The starting design is a 64-residue minibinder that lies with two helices and their connecting loop against a strand-rich face of its target, a DUF1176 domain-containing protein from Salinisphaera.

Target: MRTDRLAVLTSGLLAAALALSQAAWARADTVEARPAPATELACDGTADPALAADARSYALPDAGGMLWLVPCIRGSYQTAYNAVVVPEDGAPRRLLFALWRDQSWTGTADLFDPAFDPQTGILSDQYKDRGLGDCGGPRRWQWEGSDFRLREYRARSECNGSDAAFPVIFEAPADA

Starting binder: FEDFKREIRSLAQNIRGFTDEQKDETISNYLKEQGIEFTEDEKEQLQQVLKEEGVKLYKHVFDN

The predicted pose of the binder on its target:
């Protein structure tokens, strides 16, 4: 029933099955190896390998290069990602973002189930402190050609069951 | 250390809309949370990065 033609295609498919294994290895280099510095920079170099396949990449506006969103830790409600920019020229960099915690500002590499729109350059996430989603809050950033700028930060620290809108913690000034 | 400088520059750009006090708070808290002992040369380089990004640190930043 099967012919030596299929054996030839199977030799191509054996190369393709090995190339699926090797293409997984070689195609892993399109997911990881070509952006290996991005993967190495993300998650303090300790990302769960099972999560690496879920990394996403996007072209940045204004010839900014590539944005990589690299999953680090799968939590109960959300996955934490780090963001790495691979510019057209220059060294890749992990991005840091503003964090409002315990009524003070700090920085973090963590994004929670983030979304990026490559047409607008808007990056966003929403932290959920618990599954109900009544505490935590959304964050939005704008790509400005060389980096992201925080546009809006809303948050509520009390997990009180409220479905009211999150209070504004920061809103970017109107652009000139 | 070069990677870390790029991260600090990223954070400084992220918070460009903050007041000077908020920028100081953000950068200072982040640096303290890293728990890194910087050499004097590294401190100078970080201070230069922050100056270039318009961040003024009123507090001691490299205290530990």
């Amino acid at each position: 029933m099967r012919t030596d033609r299929l054996a030839v295609l199977t030799s191509g498919l054996l190369a393709a099955a090995l190339a699926l294994s090797q293409a997984a290895w070689a195609r892993a280099d399109t997911v990881e190896a070509r952006p290996a510095p991005a993967t190495e920079l993300a998650c303090d170099g300790t990302a769960d390998p099972a999560l690496a396949a879920d990394a996403r990449s996007y072209a940045l506006p204004d010839a900014g290069g590539m944005l990589w969103l690299v999953p680090c830790i799968r939590g109960s409600y959300q996955t934490a990602y780090n963001a790495v920019v691979v510019p057209e020229d220059g060294a890749p960099r992990r991005l840091l973002f503003a964090l409002w915690r315990d009524q003070s500002w700090t920085g973090t590499a963590d994004l929670f189930d983030p979304a990026f729109d490559p047409q607008t350059g808007i990056l966003s996430d929403q932290y959920k402190d618990r599954g109900l989603g009544d505490c935590g809050g959304p964050r939005r950033w704008q790509w400005e050609g060389s980096d992201f700028r925080l546009r809006e930060y809303r948050a509520r620290s009390e997990c009180n069951g409220s479905d009211a809108a999150f209070p504004v913690i920061f809103e970017a000034p109107a652009d000139a | 250390f070069e990677d870390f400088k790029r991260e600090i520059r990223s954070l400084a750009q992220n918070i460009r809309g903050f007041t000077d006090e908020q920028k100081d708070e953000t950068i200072s808290n982040y640096l303290k949370e890293q728990g890194i002992e910087f050499t004097e040369d590294e401190k100078e380089q970080l201070q230069q990065v922050l100056k270039e990004e318009g961040v003024k640190l009123y507090k001691h930043v490299f205290d530990n």

The binder's first helix, carrying Glu7, Ser10, Leu11 and Asn14, runs along the target strand from Arg93 to Ala98. Its loop sets Phe18 among target Ala98, Trp105, Leu150 and Phe170, and its second helix covers target Ser104 to Gly107. All structures and outcomes here are computed, and none is measured. Each step alters the working design, the best one so far, and every replacement is in the binder.

The first step, L11R/Q22N/E25S, ranks much lower. Leu11 had rested against target Leu96, Phe97 and Gly107, and the other two positions against target Trp105. The variant cannot be placed reliably, but a charge on Leu11's nonpolar patch is a plausible cause.

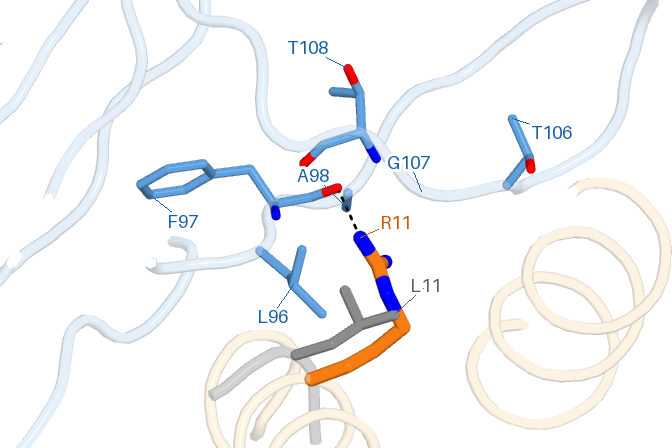
L11R near target Leu96, Phe97 and Gly107, with the old side chain gray, the new one orange and the target's residues blue. The close-ups each come from a single predicted structure, whose polar contacts are dashed; a bond that most other predictions lack is treated as absent in the text.

E7K/L11R/N29D is a large predicted loss, also without a dependable pose. Besides repeating the arginine, it reverses the charge that paired with target Arg94 and puts an acid where Asn29 hydrogen-bonded to the backbone of target Trp105.

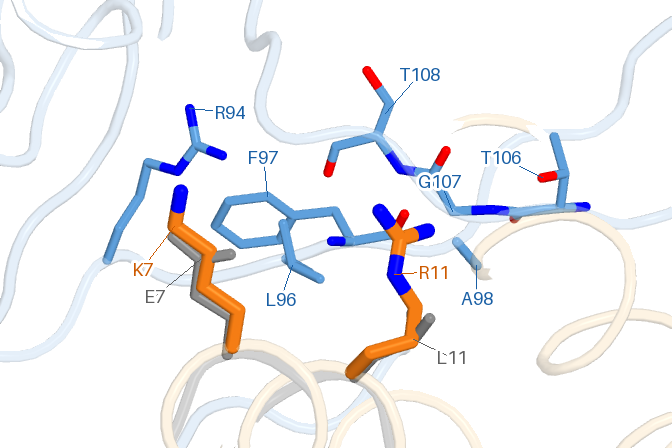
L11R and E7K, laid onto the earlier pose, near target Arg94, Leu96 and Phe97.

With I8K/F18L/E33M, predicted binding is reduced. Leu18 keeps target Trp105 and Phe170 but no longer reaches Ala98 or Leu150. Methionine cannot reproduce Glu33's salt bridge to target Arg101 or its hydrogen bond to Thr106. Position 8 only grazes the target either way.

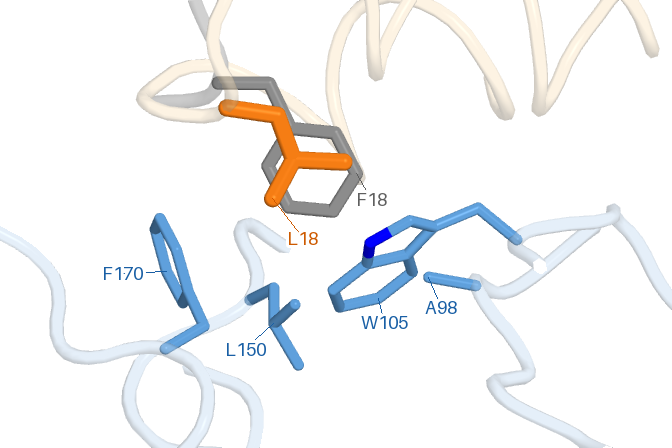
F18L among target Ala98, Trp105, Leu150 and Phe170.

R6Y/E7R/Y30F leaves predicted binding essentially unchanged. Phe30 keeps the tyrosine's contacts with target Leu96, Thr106 and Gly107, so the hydroxyl seems dispensable. Tyr6 loses touch with the target, and Arg7 faces the like charge of target Arg94, but binder Asp3 takes over the salt bridge, perhaps compensating.

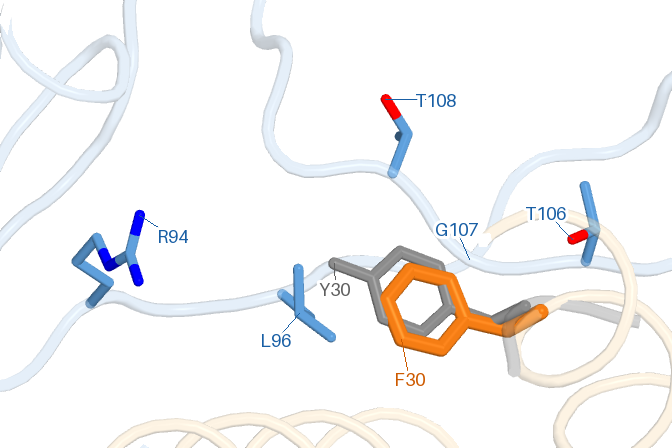
Y30F beside target Leu96, Thr106 and Gly107.

E7K/L11Q/I15M is predicted to impair binding severely. Gln11 hydrogen-bonds to the backbone of target Phe97 but leaves Gly107, and Lys7 sits near target Arg94 with no substitute salt bridge. Met15 makes no lasting contact, and binder Asn14 loses its bond to target Trp141.

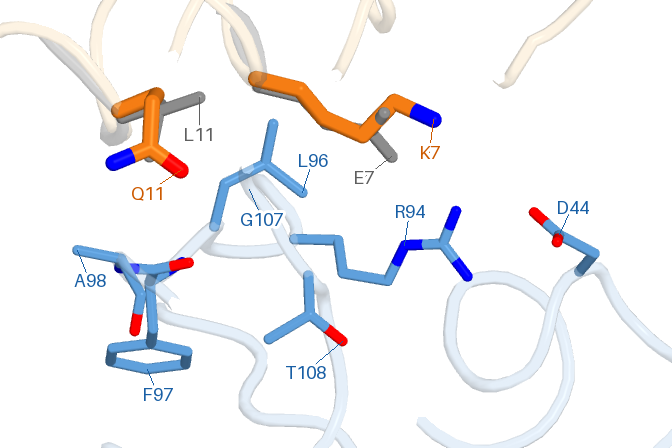
L11Q and E7K near target Arg94, Leu96 and Phe97.

S10K/F18Y/T26E ranks far lower, and its placement is uncertain. Ser10 had hydrogen-bonded to the backbone of target Leu96, and Thr26 had leaned on target Thr106. Long charged side chains may fit poorly there, as may a hydroxyl in Phe18's hydrophobic pocket.

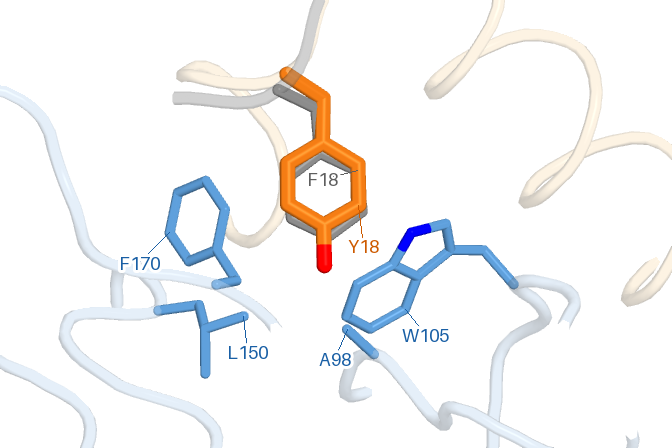
F18Y, laid onto the earlier pose, among target Ala98, Trp105, Leu150 and Phe170.

R6L/I15L/F18L/N29Q ranks about level with the working design. Leu18 again gives up target Ala98 and Leu150, and Gln29 loses the backbone bond to target Trp105. However, Leu15 now settles against target Ala98, and the binder's backbone gains hydrogen bonds to target Phe148 and Arg149. A smaller hydrophobic residue at 18 is apparently tolerable in this company.

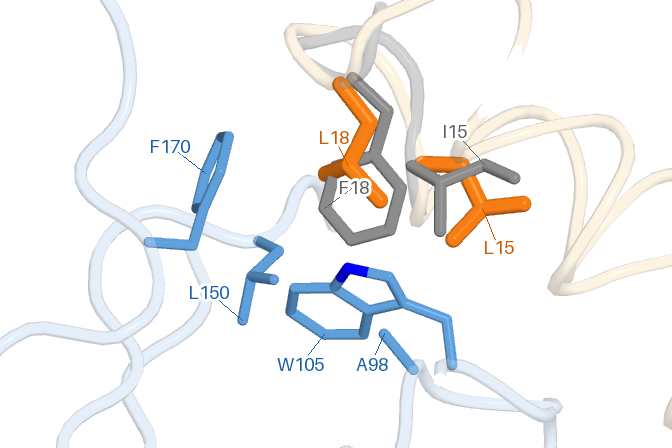
F18L and I15L near target Ala98, Trp105, Leu150 and Phe170.

I8W/Q22R/T26R is predicted to destabilize the complex greatly. Gln22 and Thr26 had lain against target Trp105 and Thr106, while Ile8 only brushed target Leu96. Added bulk could crowd this surface, though no trustworthy pose emerges to show it.

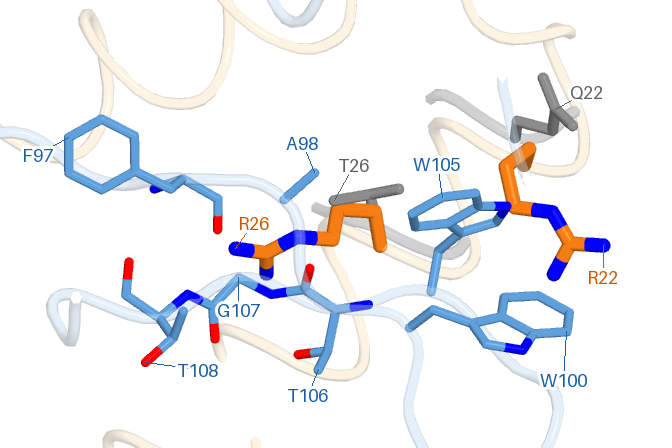
Q22R and T26R, laid onto the earlier pose, near target Trp105 and Thr106.

For E7K/L11M/R16Q/F18D, the predicted loss is large and the binding mode unresolved. Aspartate in the pocket lined by target Trp105, Leu150 and Phe170 is the natural suspect, since burying a charge is costly. The step also removes the acid facing target Arg94, and it says little about the milder Met11.

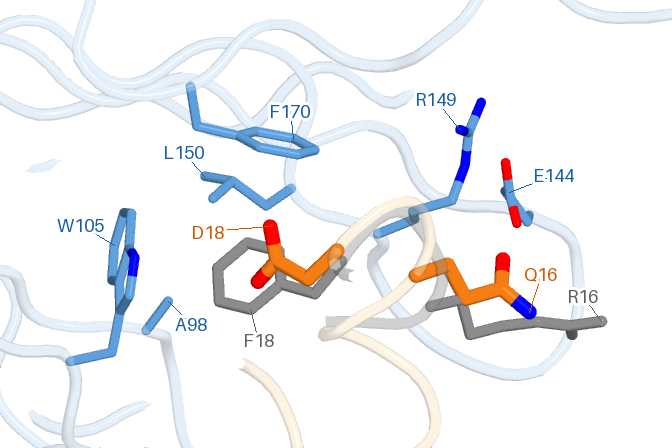
F18D and R16Q, laid onto the earlier pose, near target Trp105, Arg149, Leu150 and Phe170.

E7D/F18W/E25L ranks lower. Asp7 keeps the salt bridge to target Arg94, and Trp18 keeps the phenylalanine's partners. Yet Leu25 only skims target Ser104 and Trp105, binder Arg6 leaves target Ala91 and Arg93, and binder Leu11 leaves target Phe97. The larger ring or shorter acid may shift the first helix.

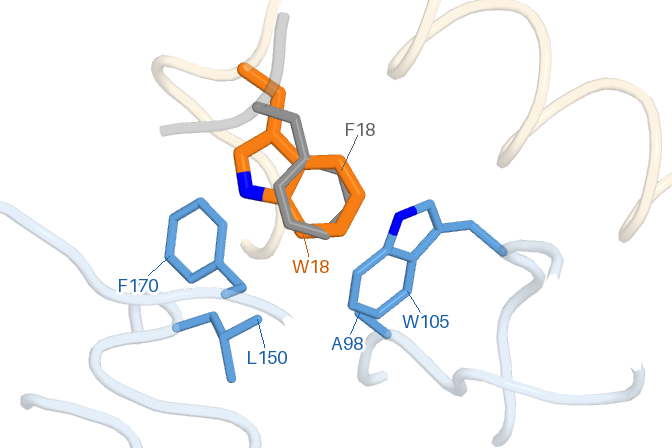
F18W among target Ala98, Trp105, Leu150 and Phe170.

Predicted binding falls sharply with E7K/L11E/F18M/Y30L, and the binder finds no well-defined position. Glu7, Leu11 and Tyr30 all met target Leu96, so much of the cover over that hydrophobic side chain changes at once, with a charge introduced at 11. Met18's own effect cannot be separated.

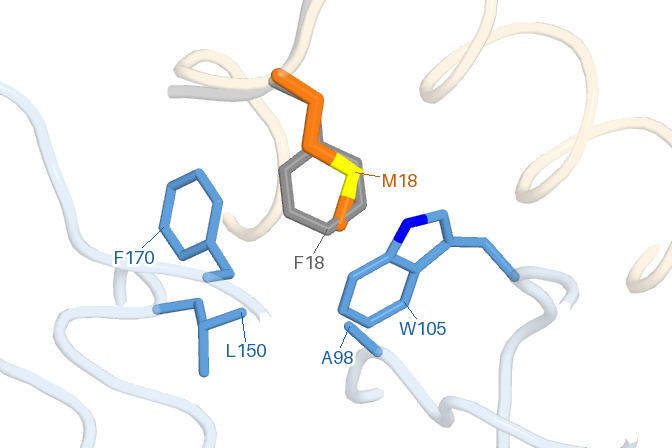
F18M, laid onto the earlier pose, among target Ala98, Trp105, Leu150 and Phe170.

E7R/S10Y/G17A/E25L is predicted to impair binding. Tyr10 lies against target Arg93 and Leu95 but lacks the serine's bond to the Leu96 backbone. Arg7 finds target Asp44 while staying close to Arg94. Ala17 and Leu25 make only glancing contacts, and binder Gln22 slips off target Trp105.

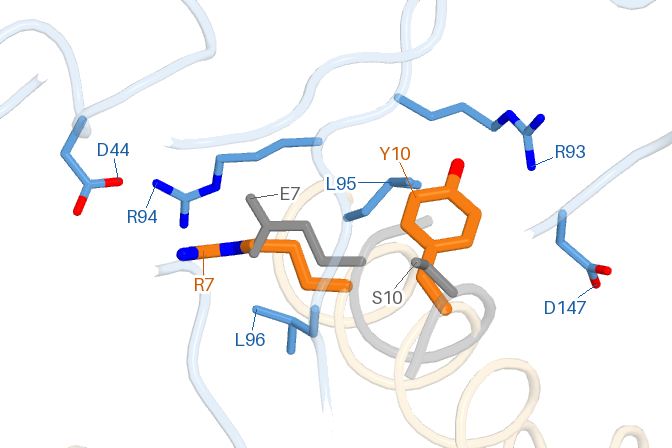
S10Y and E7R near target Asp44, Arg93, Arg94, Leu95 and Leu96.

S10I/L11Y/F18V ranks far below the working design and yields no credible pose. Isoleucine has no hydroxyl to offer the backbone of target Leu96, tyrosine may be too big for Leu11's place, and valine probably underfills Phe18's pocket.

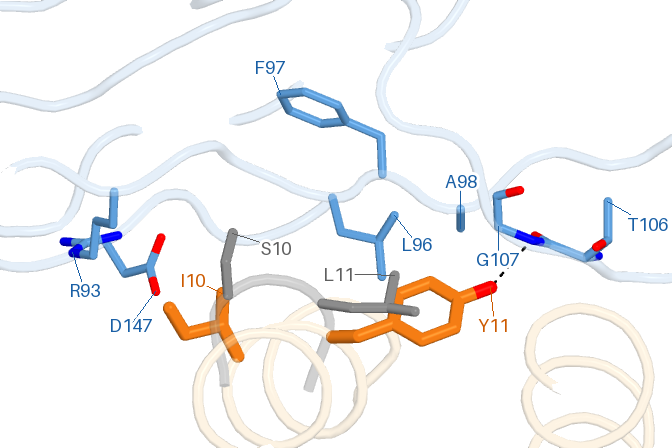
L11Y and S10I near target Arg93, Leu96 and Phe97.

R6I/E7Y/N14Y brings a large predicted loss. Asn14 had hydrogen-bonded to target Trp141 and to the backbones of Ala98 and Leu150. Tyr14 touches more of the target and keeps the Trp141 bond, but loses both backbone bonds. Tyr7 forfeits the salt bridge to target Arg94, and Ile6 scarcely reaches target Arg93.

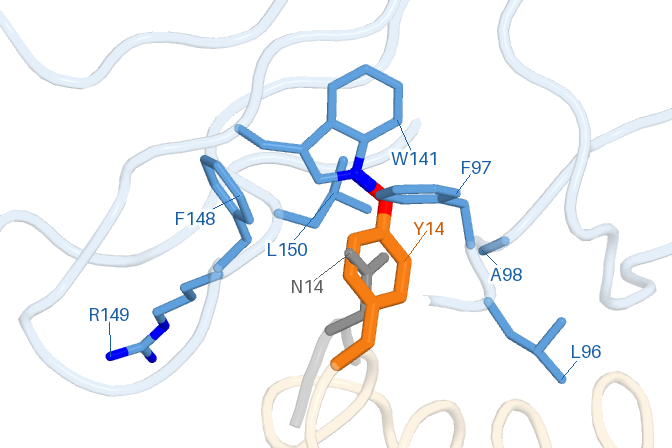
N14Y among target Phe97, Ala98, Trp141 and Leu150.

S10T/N14H/F18L/E33Y ranks lower. Thr10 preserves the bond to the backbone of target Leu96. His14 trades the asparagine's bonds to target Ala98 and Trp141 for bonds to Leu96 and Asp147, Leu18 again fills less of its pocket, and Tyr33 abandons target Arg101 and Thr106. The new bonds seem not to repay these losses.

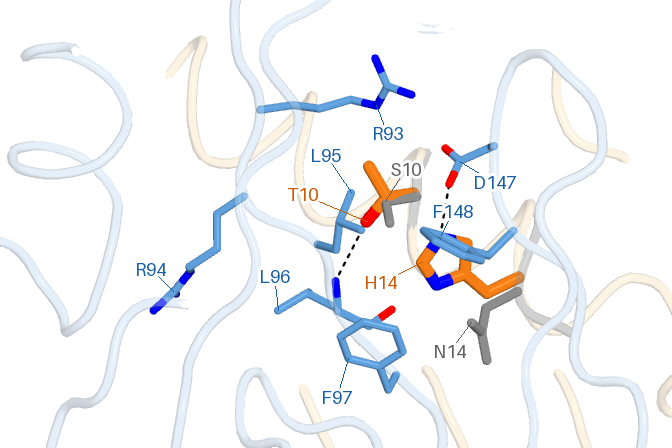
N14H and S10T near target Leu95, Leu96, Phe97 and Asp147.

L11A/E25K/N29A is predicted to destabilize the complex. Ala11 reaches target Leu96 but not Phe97 or Gly107, and neighboring binder Ser10 loses its bond to the target backbone, suggesting that the leucine helps seat the helix. Ala29 cannot hydrogen-bond to target Trp105 as the asparagine did, and Lys25 makes only faint contact.

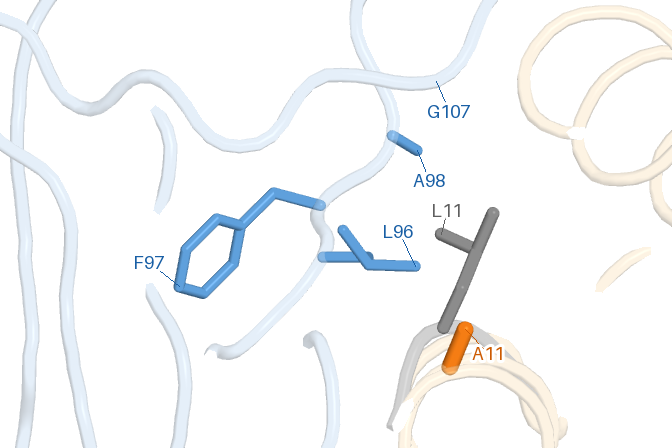
L11A beside target Leu96, Phe97 and Gly107.

D3N/G17S/K59E is predicted to improve binding. Gly17 had hardly met the target, whereas Ser17 hydrogen-bonds to target Arg149 and rests on Phe170. Binder Asn14 also gains a backbone bond to target Phe148. Asn3 remains marginal and Glu59 makes no steady contact, so the serine is the likeliest contributor, though it is not tested alone. All three replacements enter the working design.

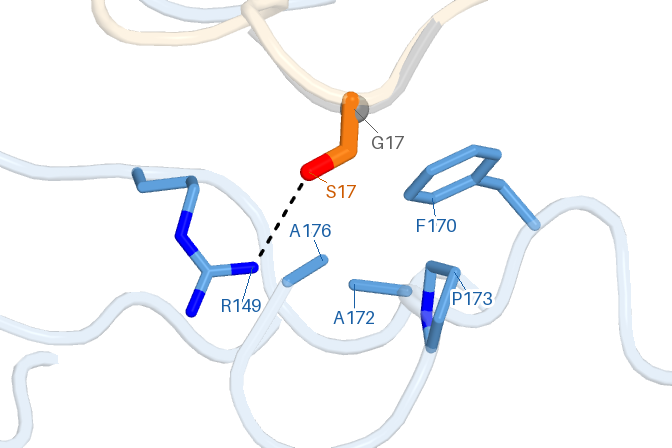
G17S near target Arg149, Phe170, Ala172 and Pro173.

R16K/E21K/F38Y/V61I ranks higher than that new working design. Lys16 lies against target Arg149 as the arginine did, like charge and all, and the other three positions have no steady target contact before or after. The contacts do not explain the gain. All four are carried forward.

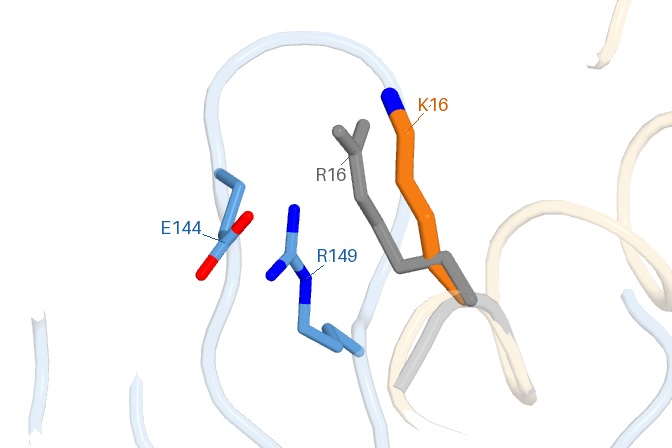
R16K near target Glu144 and Arg149.

With R6K/S10T/N14Y, predicted binding is greatly reduced, and the working design stands. Tyr14 loses the bonds to target Ala98 and Trp141. Thr10 keeps its bond to target Leu96 but drops the one that Ser10 now makes to target Asp147, and Lys6 makes only light contact. Both steps containing Tyr14 fare badly, suggesting that a ring suits this site less well than a compact amide.

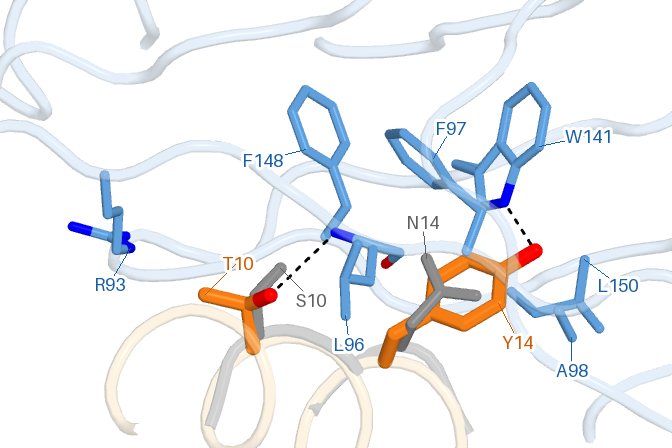
N14Y and S10T near target Leu96, Phe97, Ala98 and Trp141.

The best design overall is the start plus D3N/R16K/G17S/E21K/F38Y/K59E/V61I. It ranks far higher than the start, and its interface is modelled with confidence.

Final binder: FENFKREIRSLAQNIKSFTDKQKDETISNYLKEQGIEYTEDEKEQLQQVLKEEGVKLYEHIFDN

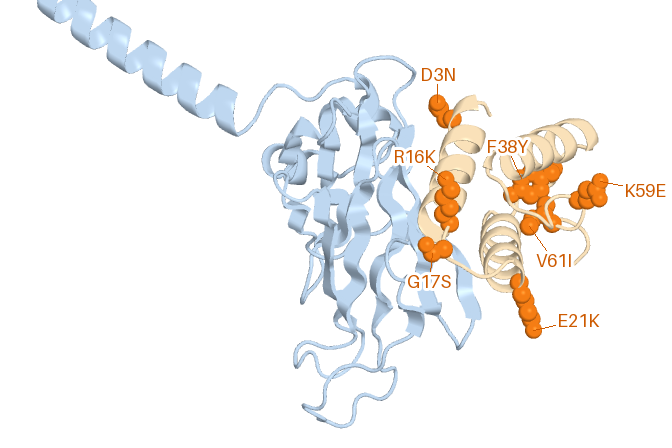
The final complex, with the target pale blue, the binder pale orange and the side chains that differ from the start as orange spheres.

The predictions favor a binder that combines hydrophobic contacts with hydrogen bonds to the target's exposed backbone, although every step changes several residues and single assignments remain inferences. Leucine is preferred at binder position 11, over target Leu96, Phe97 and Gly107, since every variant that replaces it ranks lower. Phenylalanine suits position 18, against target Trp105, Leu150 and Phe170, with leucine tolerated in one setting. An aromatic ring at 30, with or without its hydroxyl, completes the cover over target Leu96.

Small polar side chains are favored around these anchors: serine at 10 for the backbone of target Leu96, asparagine at 14 for target Ala98 and Trp141, and serine at 17 for target Arg149. Glutamate at 33 complements target Arg101, and glutamate at 7 pairs with target Arg94, although the latter can be given up when another binder acid takes its role. The predictions argue against charges at 11 or 18, bulky side chains at 10 or 14, and long charged ones at 26.